# Nanobody contacts at an asparagine loop of a PqqD family protein

An asparagine in a short loop between a strand and a helix marked the center of the site on the target, a PqqD family protein from Candidatus Cryptobacteroides sp. The binder was a 114-residue nanobody (VHH), numbered here sequentially along the chain, as is the target. All structures and mutation effects were inferred from computational predictions, and none was measured.

Target sequence: MKIRNRHNIRLRKMGSRYMIVNPSSSAINMTDVYTLNESAAFLMRKCLDSESFEIADLVSWLMEEYDVAPELATADATATAEEWLRLELAES

Starting nanobody: QVQLVESGGGLVQVGGSLRLSCVVSGSLFALSTVGWYRQAPGKRREMVADIDSRGRTDYAGSVKGRFTISRDNAKKTSYLQMNNVKPEDTGVYYCRLLHVLDYWGQGTQVTVSS

The two are predicted to dock like this:
């Protein structure tokens, strides 16, 4: 399944943390701003630099960067993609 | 679904030691920053320590040198080792899992008696 981030997503580094702003049509809140840890920001940057991606791409990127076991990388990558889809940071 | 369960709280004498545990069920543990926070009555919740996915740690000044945070990714567990405890360490200790969203546990009470 191909996934892509919404093209309006902005990733900004704020000191040692990262922040994203989502101008989503789900604007029930006045501002959809999320603070990301370093590894979530790493994945988001890879995804934003790609036209589209699959869960397998996320797994590969995690395993290359973080030396994590395949089953853990797969579980976390899948949960990350699901979280992004639910938050409307990505679409499929 | 992500759930966090803290344990190990209780009564401890000044100068004593306690070890808190936070067990995370579900996914996201390996890639998340784990934090410990505490709240004393009438005060706001404050950061105590955190540990990121690479194992790098940060501590509040008031606990540096006395508390140690660690994580075990295979067990999806973070530990907070509390040594040389003081009365001001009394409060409810919460585990936090930071990915994109914050996930919090229900907290465990620590009471330091003289």
């Amino acid at each position: 399944m191909k996934i892509r981030n919404r093209h309006n997503i902005r990733l900004r580094k704020m000191g040692s943390r990262y922040m994203i702003v989502n101008p989503s049509s789900s604007a029930i809140n006045m501002t959809d701003v999320y603070t990301l840890n370093e590894s979530a920001a790493f994945l988001m940057r890879k995804c934003l630099d790609s036209e589209s991606f699959e869960i397998a791409d996320l797994v590969s990127w995690l395993m290359e960067e973080y030396d994590v076991a395949p089953e853990l990388a797969t579980a976390d990558a899948t949960a990350t993609a699901e979280e992004w889809l639910r938050l409307e940071l990505a679409e499929s | 679904q992500v759930q966090l369960v803290e344990s190990g709280g209780g009564l401890v004498q000044v100068g004593g030691s306690l070890r808190l545990s936070c067990v995370v069920s579900g996914s996201l543990f390996a890639l998340s920053t784990v934090g410990w926070y505490r709240q004393a009555p009438g005060k706001r919740r404050e950061m105590v320590a955190d540990i990121d996915s690479r194992g790098r740690t940060d501590y509040a000044g008031s606990v540096k040198g006395r508390f140690t945070i660690s994580r075990d990714n295979a067990k999806k567990t973070s530990y907070l080792q509390m040594n040389n405890v003081k009365p001001e360490d009394t409060g409810v200790y919460y585990c936090r899992l930071l990915h994109v969203l914050d996930y919090w546990g229900q907290g465990t009470q620590v009471t330091v008696s003289s």

In the starting model, the asparagine, target N37, formed hydrogen bonds with the backbone of binder L31 in CDR1 and of binder L98 and H99 in CDR3. CDR1 also hydrogen-bonded to target D76, while CDR2 faced the acidic target residues E38 and E65. Each design was made from the running best, initially the starting nanobody, and compared with it.

## CDR2 and the acidic patch

Owing to R54->Y, the predicted complex weakened. Binder R54 had formed salt bridges with target E38 and E65 and rested against target Y66. The variant could not be placed reliably, so its contacts were unknown, but a neutral tyrosine cannot replace that charge pairing.

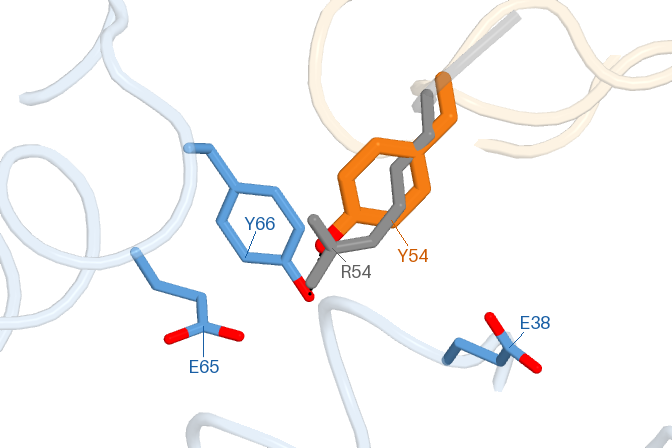
R54->Y near target E38, E65 and Y66, with the old side chain in gray, the new one in orange and target residues in blue. Throughout, dashed lines are the polar contacts of just the one model drawn; some don't hold up in repeat predictions, and the text doesn't count them.

In the S53->Y + R54->K + R96->K variant, the binder's modelled hold on the target was weaker. Binder S53 had only grazed target S39 and Y66, and binder R96 had sat near the like-charged target R17. Lysine at 54 kept the charge but has less reach and hydrogen-bonding capacity than arginine. With the binding mode uncertain, no single mutation could be blamed.

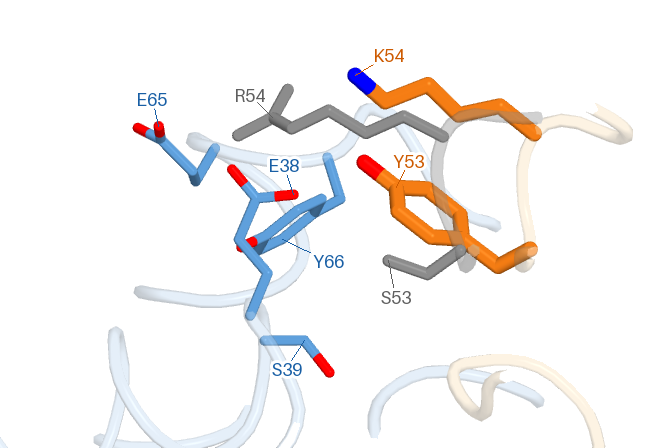
R54->K and S53->Y near target E38, S39, E65 and Y66.

The combination T33->K + R56->L + Y103->A pushed predicted binding sharply downward and left no dependable model of the complex. It removed the side chains behind the salt bridge from binder R56 to target E38 and the hydrogen bond from binder Y103 to target E83. It also put a long, charged residue where binder T33 had brushed target N37. Any of these could have contributed.

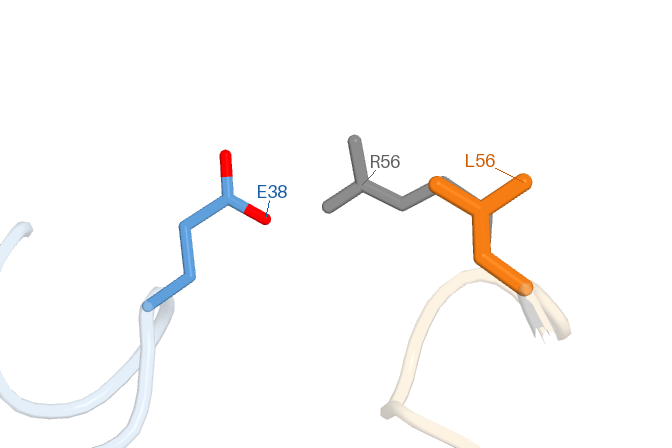
R56->L near target E38, with the variant laid onto the earlier design's pose.

## The loops around target N37

Once A30->K + R56->A + H99->A was introduced, the binder was expected to grip far more loosely than the running best. Binder A30 had contacted target D76 through its backbone. The alanines removed the R56 salt bridge to target E38 and the H99 side chain, which had lain against target A40 and T80 and hydrogen-bonded to T80 and E83. The variant's placement was too uncertain to separate these effects.

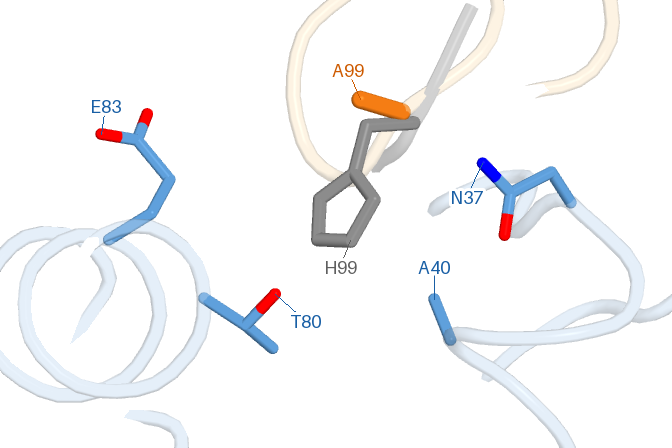
H99->A near target N37, A40, T80 and E83.

For L101->W, the computed effect on binding was unfavorable. Binder L101 in CDR3 had nestled against target Y34 and L87. No trustworthy arrangement emerged for the variant, although the large, rigid indole may have been too bulky for a spot that accommodated leucine.

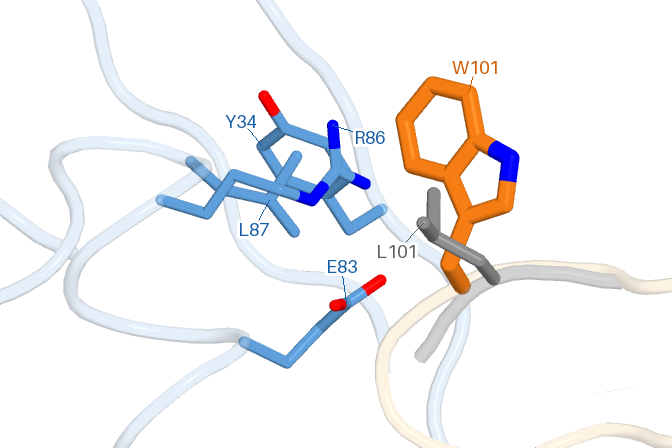
L101->W near target Y34, E83, R86 and L87.

With L28->T + S53->T + L98->A, the predicted complex weakened greatly and its geometry became uncertain. Binder L28 had leaned on target A79 and binder L98 on target N37, and both were replaced by smaller residues. The lost surface may have mattered more than the conservative change at 53, but the mutations were not tested separately.

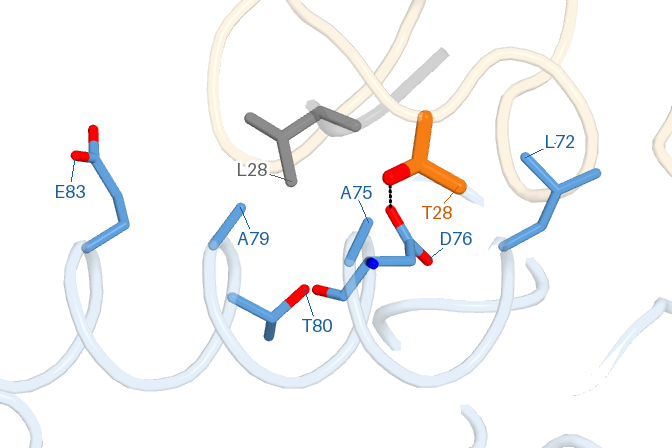
L28->T near target L72, A75, D76, A79, T80 and E83.

In the L98->H variant, the modelled hold was much stronger, and this design became the running best. Histidine kept leucine's contact and backbone hydrogen bond with target N37 and added a hydrogen bond to the backbone of target T35. Binder T33 and H99 gained hydrogen bonds to N37, and H99 another to target S39. Binder R96 no longer sat close to target R17, while the H99 bond to target E83 and the L101 contact with target Y34 were lost. A side chain able to donate a hydrogen bond appeared to suit the target's exposed strand edge.

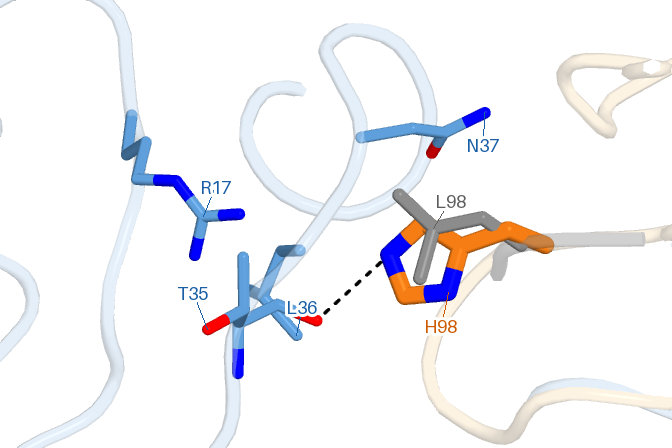
L98->H near target R17, T35, L36 and N37.

Together, F29->K + H99->L + V100->Y drove predicted binding steeply downward. Binder F29 had made only marginal contact with target D76, H99 had hydrogen-bonded to target N37, S39 and T80, and V100 had rested on target Y34. The design changed charge, polarity and bulk at once, and without a reliable model the cause remained open.

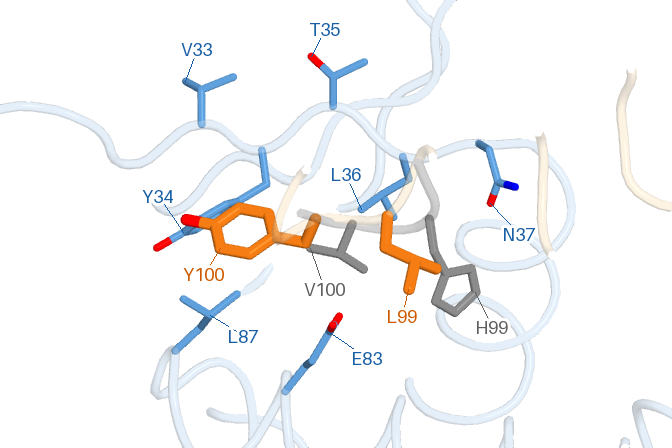
H99->L and V100->Y near target V33, Y34, T35, L36, N37, E83 and L87, with the variant laid onto the earlier design's pose.

After L31->E + S32->T + R54->K, the expected grip was far looser than that of the running best. Binder L31 had been tucked against target S39, L62 and D76, where a glutamate would probably be partly buried beside another acid. Binder S32 had scarcely reached target N37, whereas R54 had engaged target E38, E65 and Y66. The variant's position was unresolved, so no mutation could be singled out.

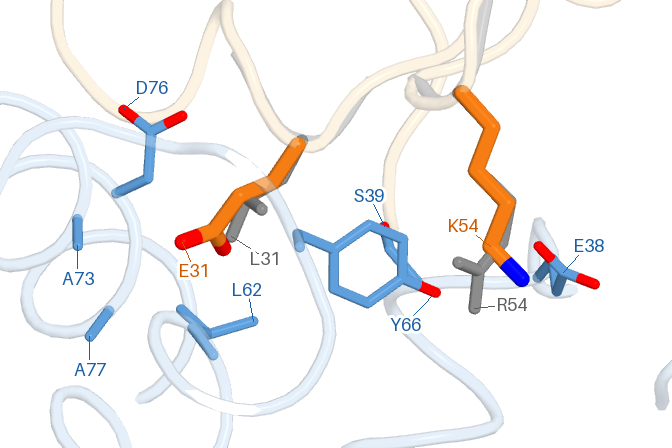
L31->E and R54->K near target E38, S39, L62, Y66, A73, D76 and A77, with the variant laid onto the earlier design's pose.

## The helical face and the strand edge

The computed effect of L28->F + A30->W + S53->V was favorable, and all three mutations were carried into the new running best. Binder F28 extended the contact with target A79 to T80 and E83. W30 kept the backbone hydrogen bond to target D76 and spread over target L62, Y66 and V68, a hydrophobic patch that alanine had not reached. V53 settled against target Y66. Binder H99 regained its bond to target E83, though H98 and H99 each lost a contact with target N37. The added nonpolar coverage plausibly explained the gain, but this design could not apportion it.

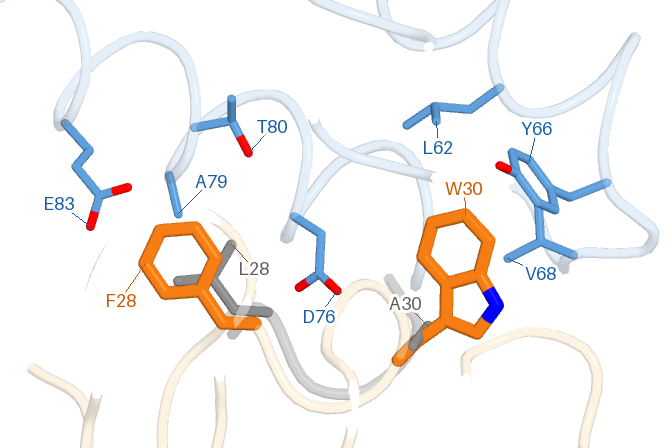
L28->F and A30->W near target L62, Y66, V68, D76, A79, T80 and E83.

Owing to H98->E, the predicted complex weakened severely. The binder's backbone still bonded to target N37, but the hydrogen bond to the target T35 backbone disappeared, and binder H99 switched from target E83 to T80. A charged glutamate cannot donate a hydrogen bond to a backbone carbonyl, which supported the idea that a donor was valuable here.

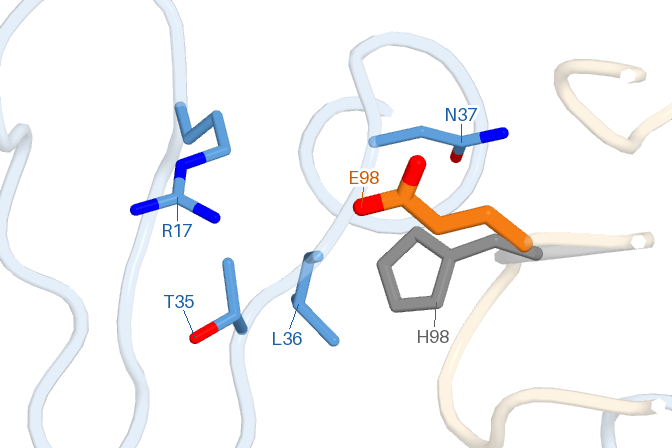
H98->E near target R17, T35, L36 and N37.

In the S27->E + F28->Q + V100->R variant, the modelled hold was much weaker. Binder R100 kept valine's contacts with target Y34 and L36 and added salt bridges to target D76 and E83, while E27 touched target L72. However, Q28 made no stable contact, and binder W30 left target L62, Y66 and V68 for L72. The new charge pairs apparently did not compensate for the disruption of CDR1.

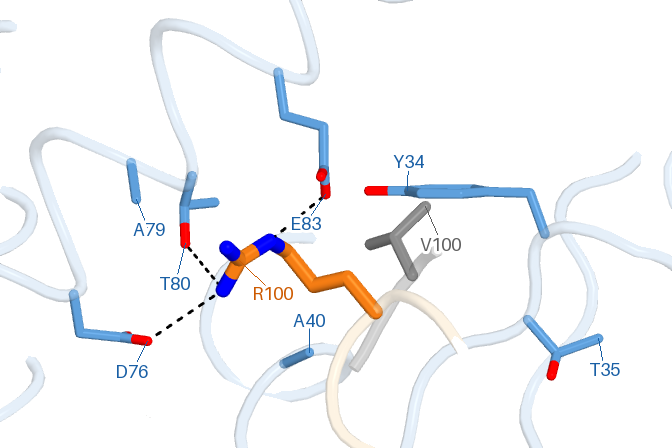
V100->R near target Y34, T35, A40, D76, A79, T80 and E83.

On its own, W30->Q pushed predicted binding downward. Glutamine retained the backbone hydrogen bond to target D76 and touched target V68 and L72, but gave up L62 and Y66. This isolated a contribution from binder W30, most likely that of its broad ring covering the hydrophobic patch.

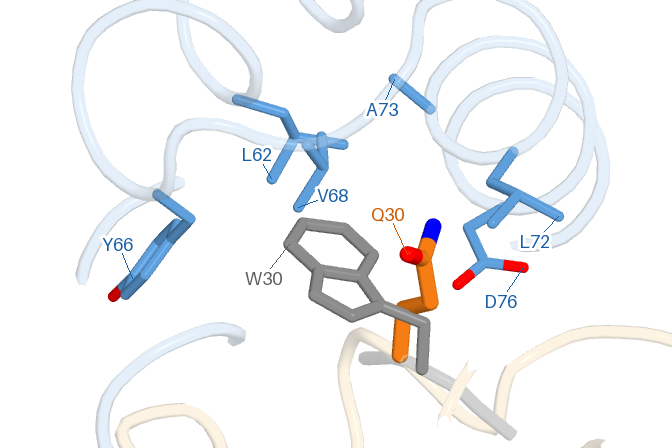
W30->Q near target L62, Y66, V68, L72, A73 and D76.

Once F29->S + T33->R + V100->E was made, the binder was expected to grip far more loosely, and it could not be positioned with any certainty. Binder T33 had hydrogen-bonded to target N37, and V100 had lain against target Y34 and L36. Glutamate at 100 may have been a poor match for that nonpolar surface and the nearby target E83. F29, despite little target contact, may have supported the shape of CDR1. Their separate effects were unknown.

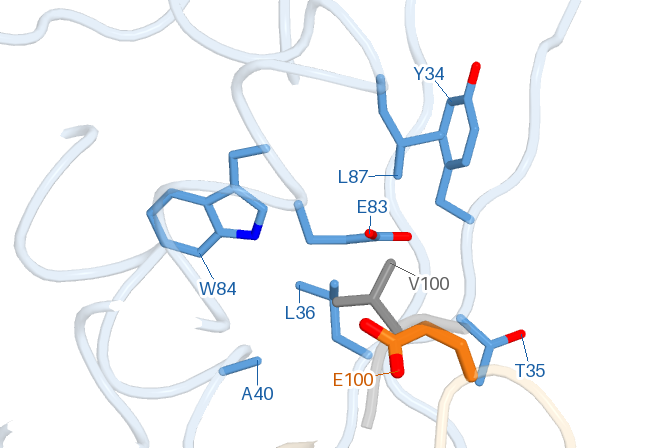
V100->E near target Y34, T35, L36, A40, E83, W84 and L87.

For F28->M + H98->Y + Y103->L, the computed effect was unfavorable. Binder Y98, also a donor, hydrogen-bonded to the backbone of target T35 and L36. However, M28 kept target A79 without reaching T80 or E83, and L103 lost the hydrogen bond to E83, as did binder H99. Reduced contact around target E83 offered a possible explanation, leaving the merit of tyrosine at 98 unsettled.

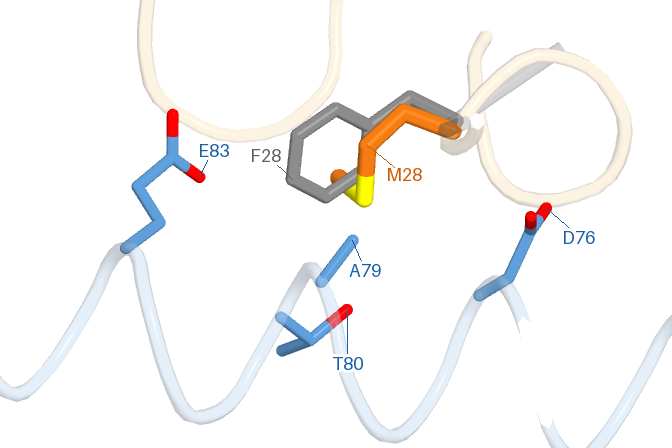
F28->M near target D76, A79, T80 and E83.

## CDR3 and the rim of the site

With L101->F, the predicted complex weakened greatly. Binder L101 had fitted against target E83 and L87, whereas phenylalanine only skimmed E83 and R86, and binder H99 lost its bond to E83. Together with the tryptophan result, this suggested that the spot suited a branched aliphatic side chain better than a flat ring.

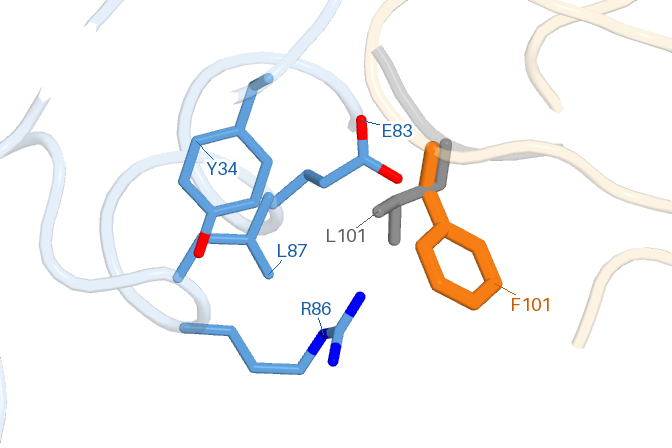
L101->F near target Y34, E83, R86 and L87.

In the H99->L variant, the modelled hold was stronger, and it became the running best. Leucine kept the main-chain hydrogen bond with target N37 and traded histidine's bond to target E83 for close contact with target A40 and T80. Binder S27, W30 and V100 gained contacts with target A79, L72 and L87, respectively, while F28 lost its bond to target D76 and its contact with T80. Nonpolar filling appeared to be worth more than the polar bond. The earlier loss with F29->K + H99->L + V100->Y therefore probably reflected the accompanying mutations or the different background.

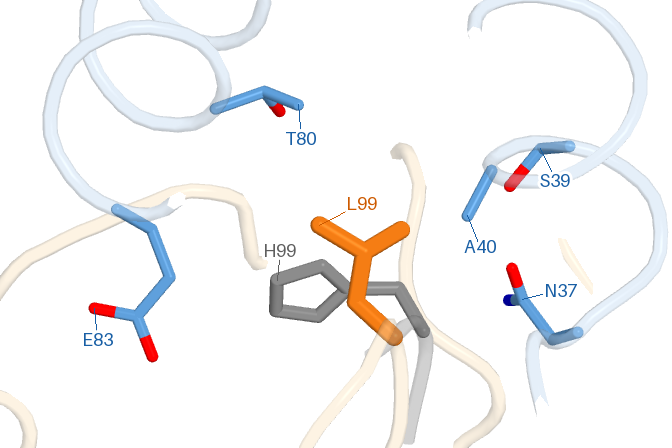
H99->L near target N37, S39, A40, T80 and E83.

V53->H left predicted binding essentially where it was, and valine was retained. Histidine kept the contacts with target S39 and Y66, reached target E38 and added a hydrogen bond to Y66. The extra interactions may only have offset the cost of taking a polar ring out of water.

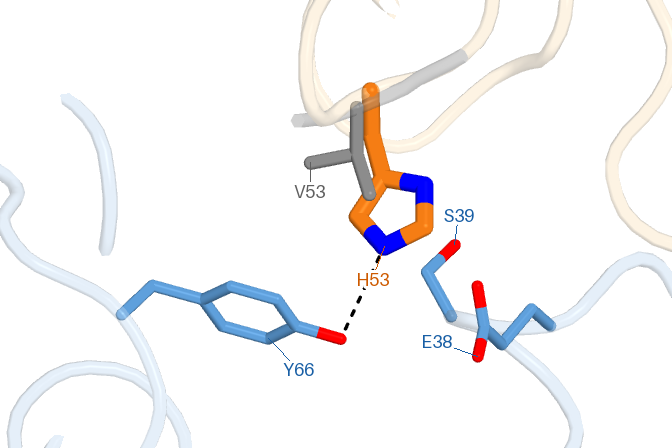
V53->H near target E38, S39 and Y66.

After S27->Q, the expected grip was looser than that of the running best. Both residues touched target A79. Binder F28 recovered its contacts with target D76 and T80, but in CDR3, L99 lost target T80, V100 lost target L87 and Y103 lost a hydrogen bond to target R86. The contacts at position 27 did not themselves explain the decline.

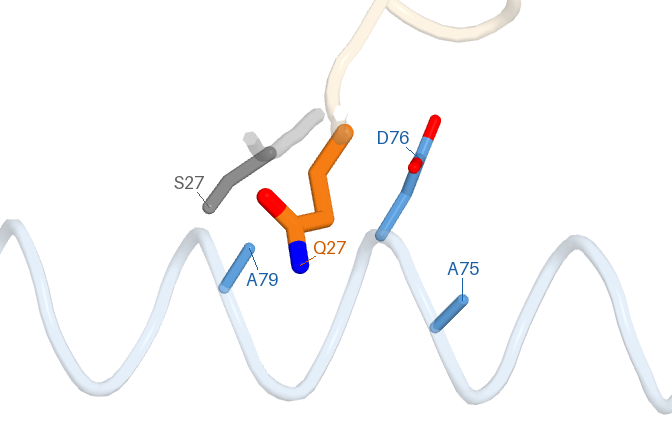
S27->Q near target A75, D76 and A79.

## The assembled interface

The best design overall carried L28->F + A30->W + S53->V + L98->H + H99->L. It was predicted to bind far better than the starting nanobody, and its interface was modelled with confidence.

Final nanobody: QVQLVESGGGLVQVGGSLRLSCVVSGSFFWLSTVGWYRQAPGKRREMVADIDVRGRTDYAGSVKGRFTISRDNAKKTSYLQMNNVKPEDTGVYYCRLHLVLDYWGQGTQVTVSS

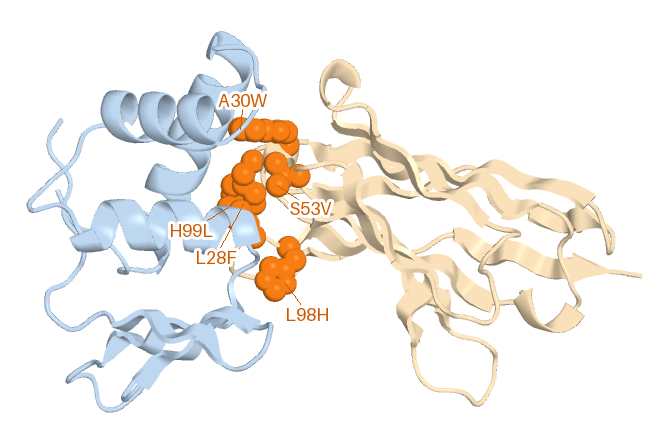
The whole final complex, with the target in pale blue, the binder in pale orange and side chains that differ from the start as orange spheres.

## What the target wants from a binder

The predictions favored a polar core with nonpolar contacts on either side. At the core, target N37 was held by the backbone of binder positions 31, 98 and 99 and by T33. Position 98 favored histidine, probably as a hydrogen-bond donor to the target T35 backbone, while position 99 favored leucine against target A40 and T80. Position 30 favored a large aromatic side chain over target L62, Y66 and V68, and position 101 favored leucine beside target Y34 and L87. At the acidic patch, the predictions supported keeping R54 paired with target E65.

Binder F28, L31, R56, V100 and Y103 also carried contacts and were retained, though they were changed only in combinations, so their individual value was less certain. Position 53 accepted valine or histidine about equally.

The predictions disfavored glutamate at 98, tryptophan or phenylalanine at 101, tyrosine at 54, and glutamine at 27 or 30. Added salt bridges or hydrogen bonds did not by themselves ensure stronger predicted binding, particularly when nonpolar contacts were lost alongside them.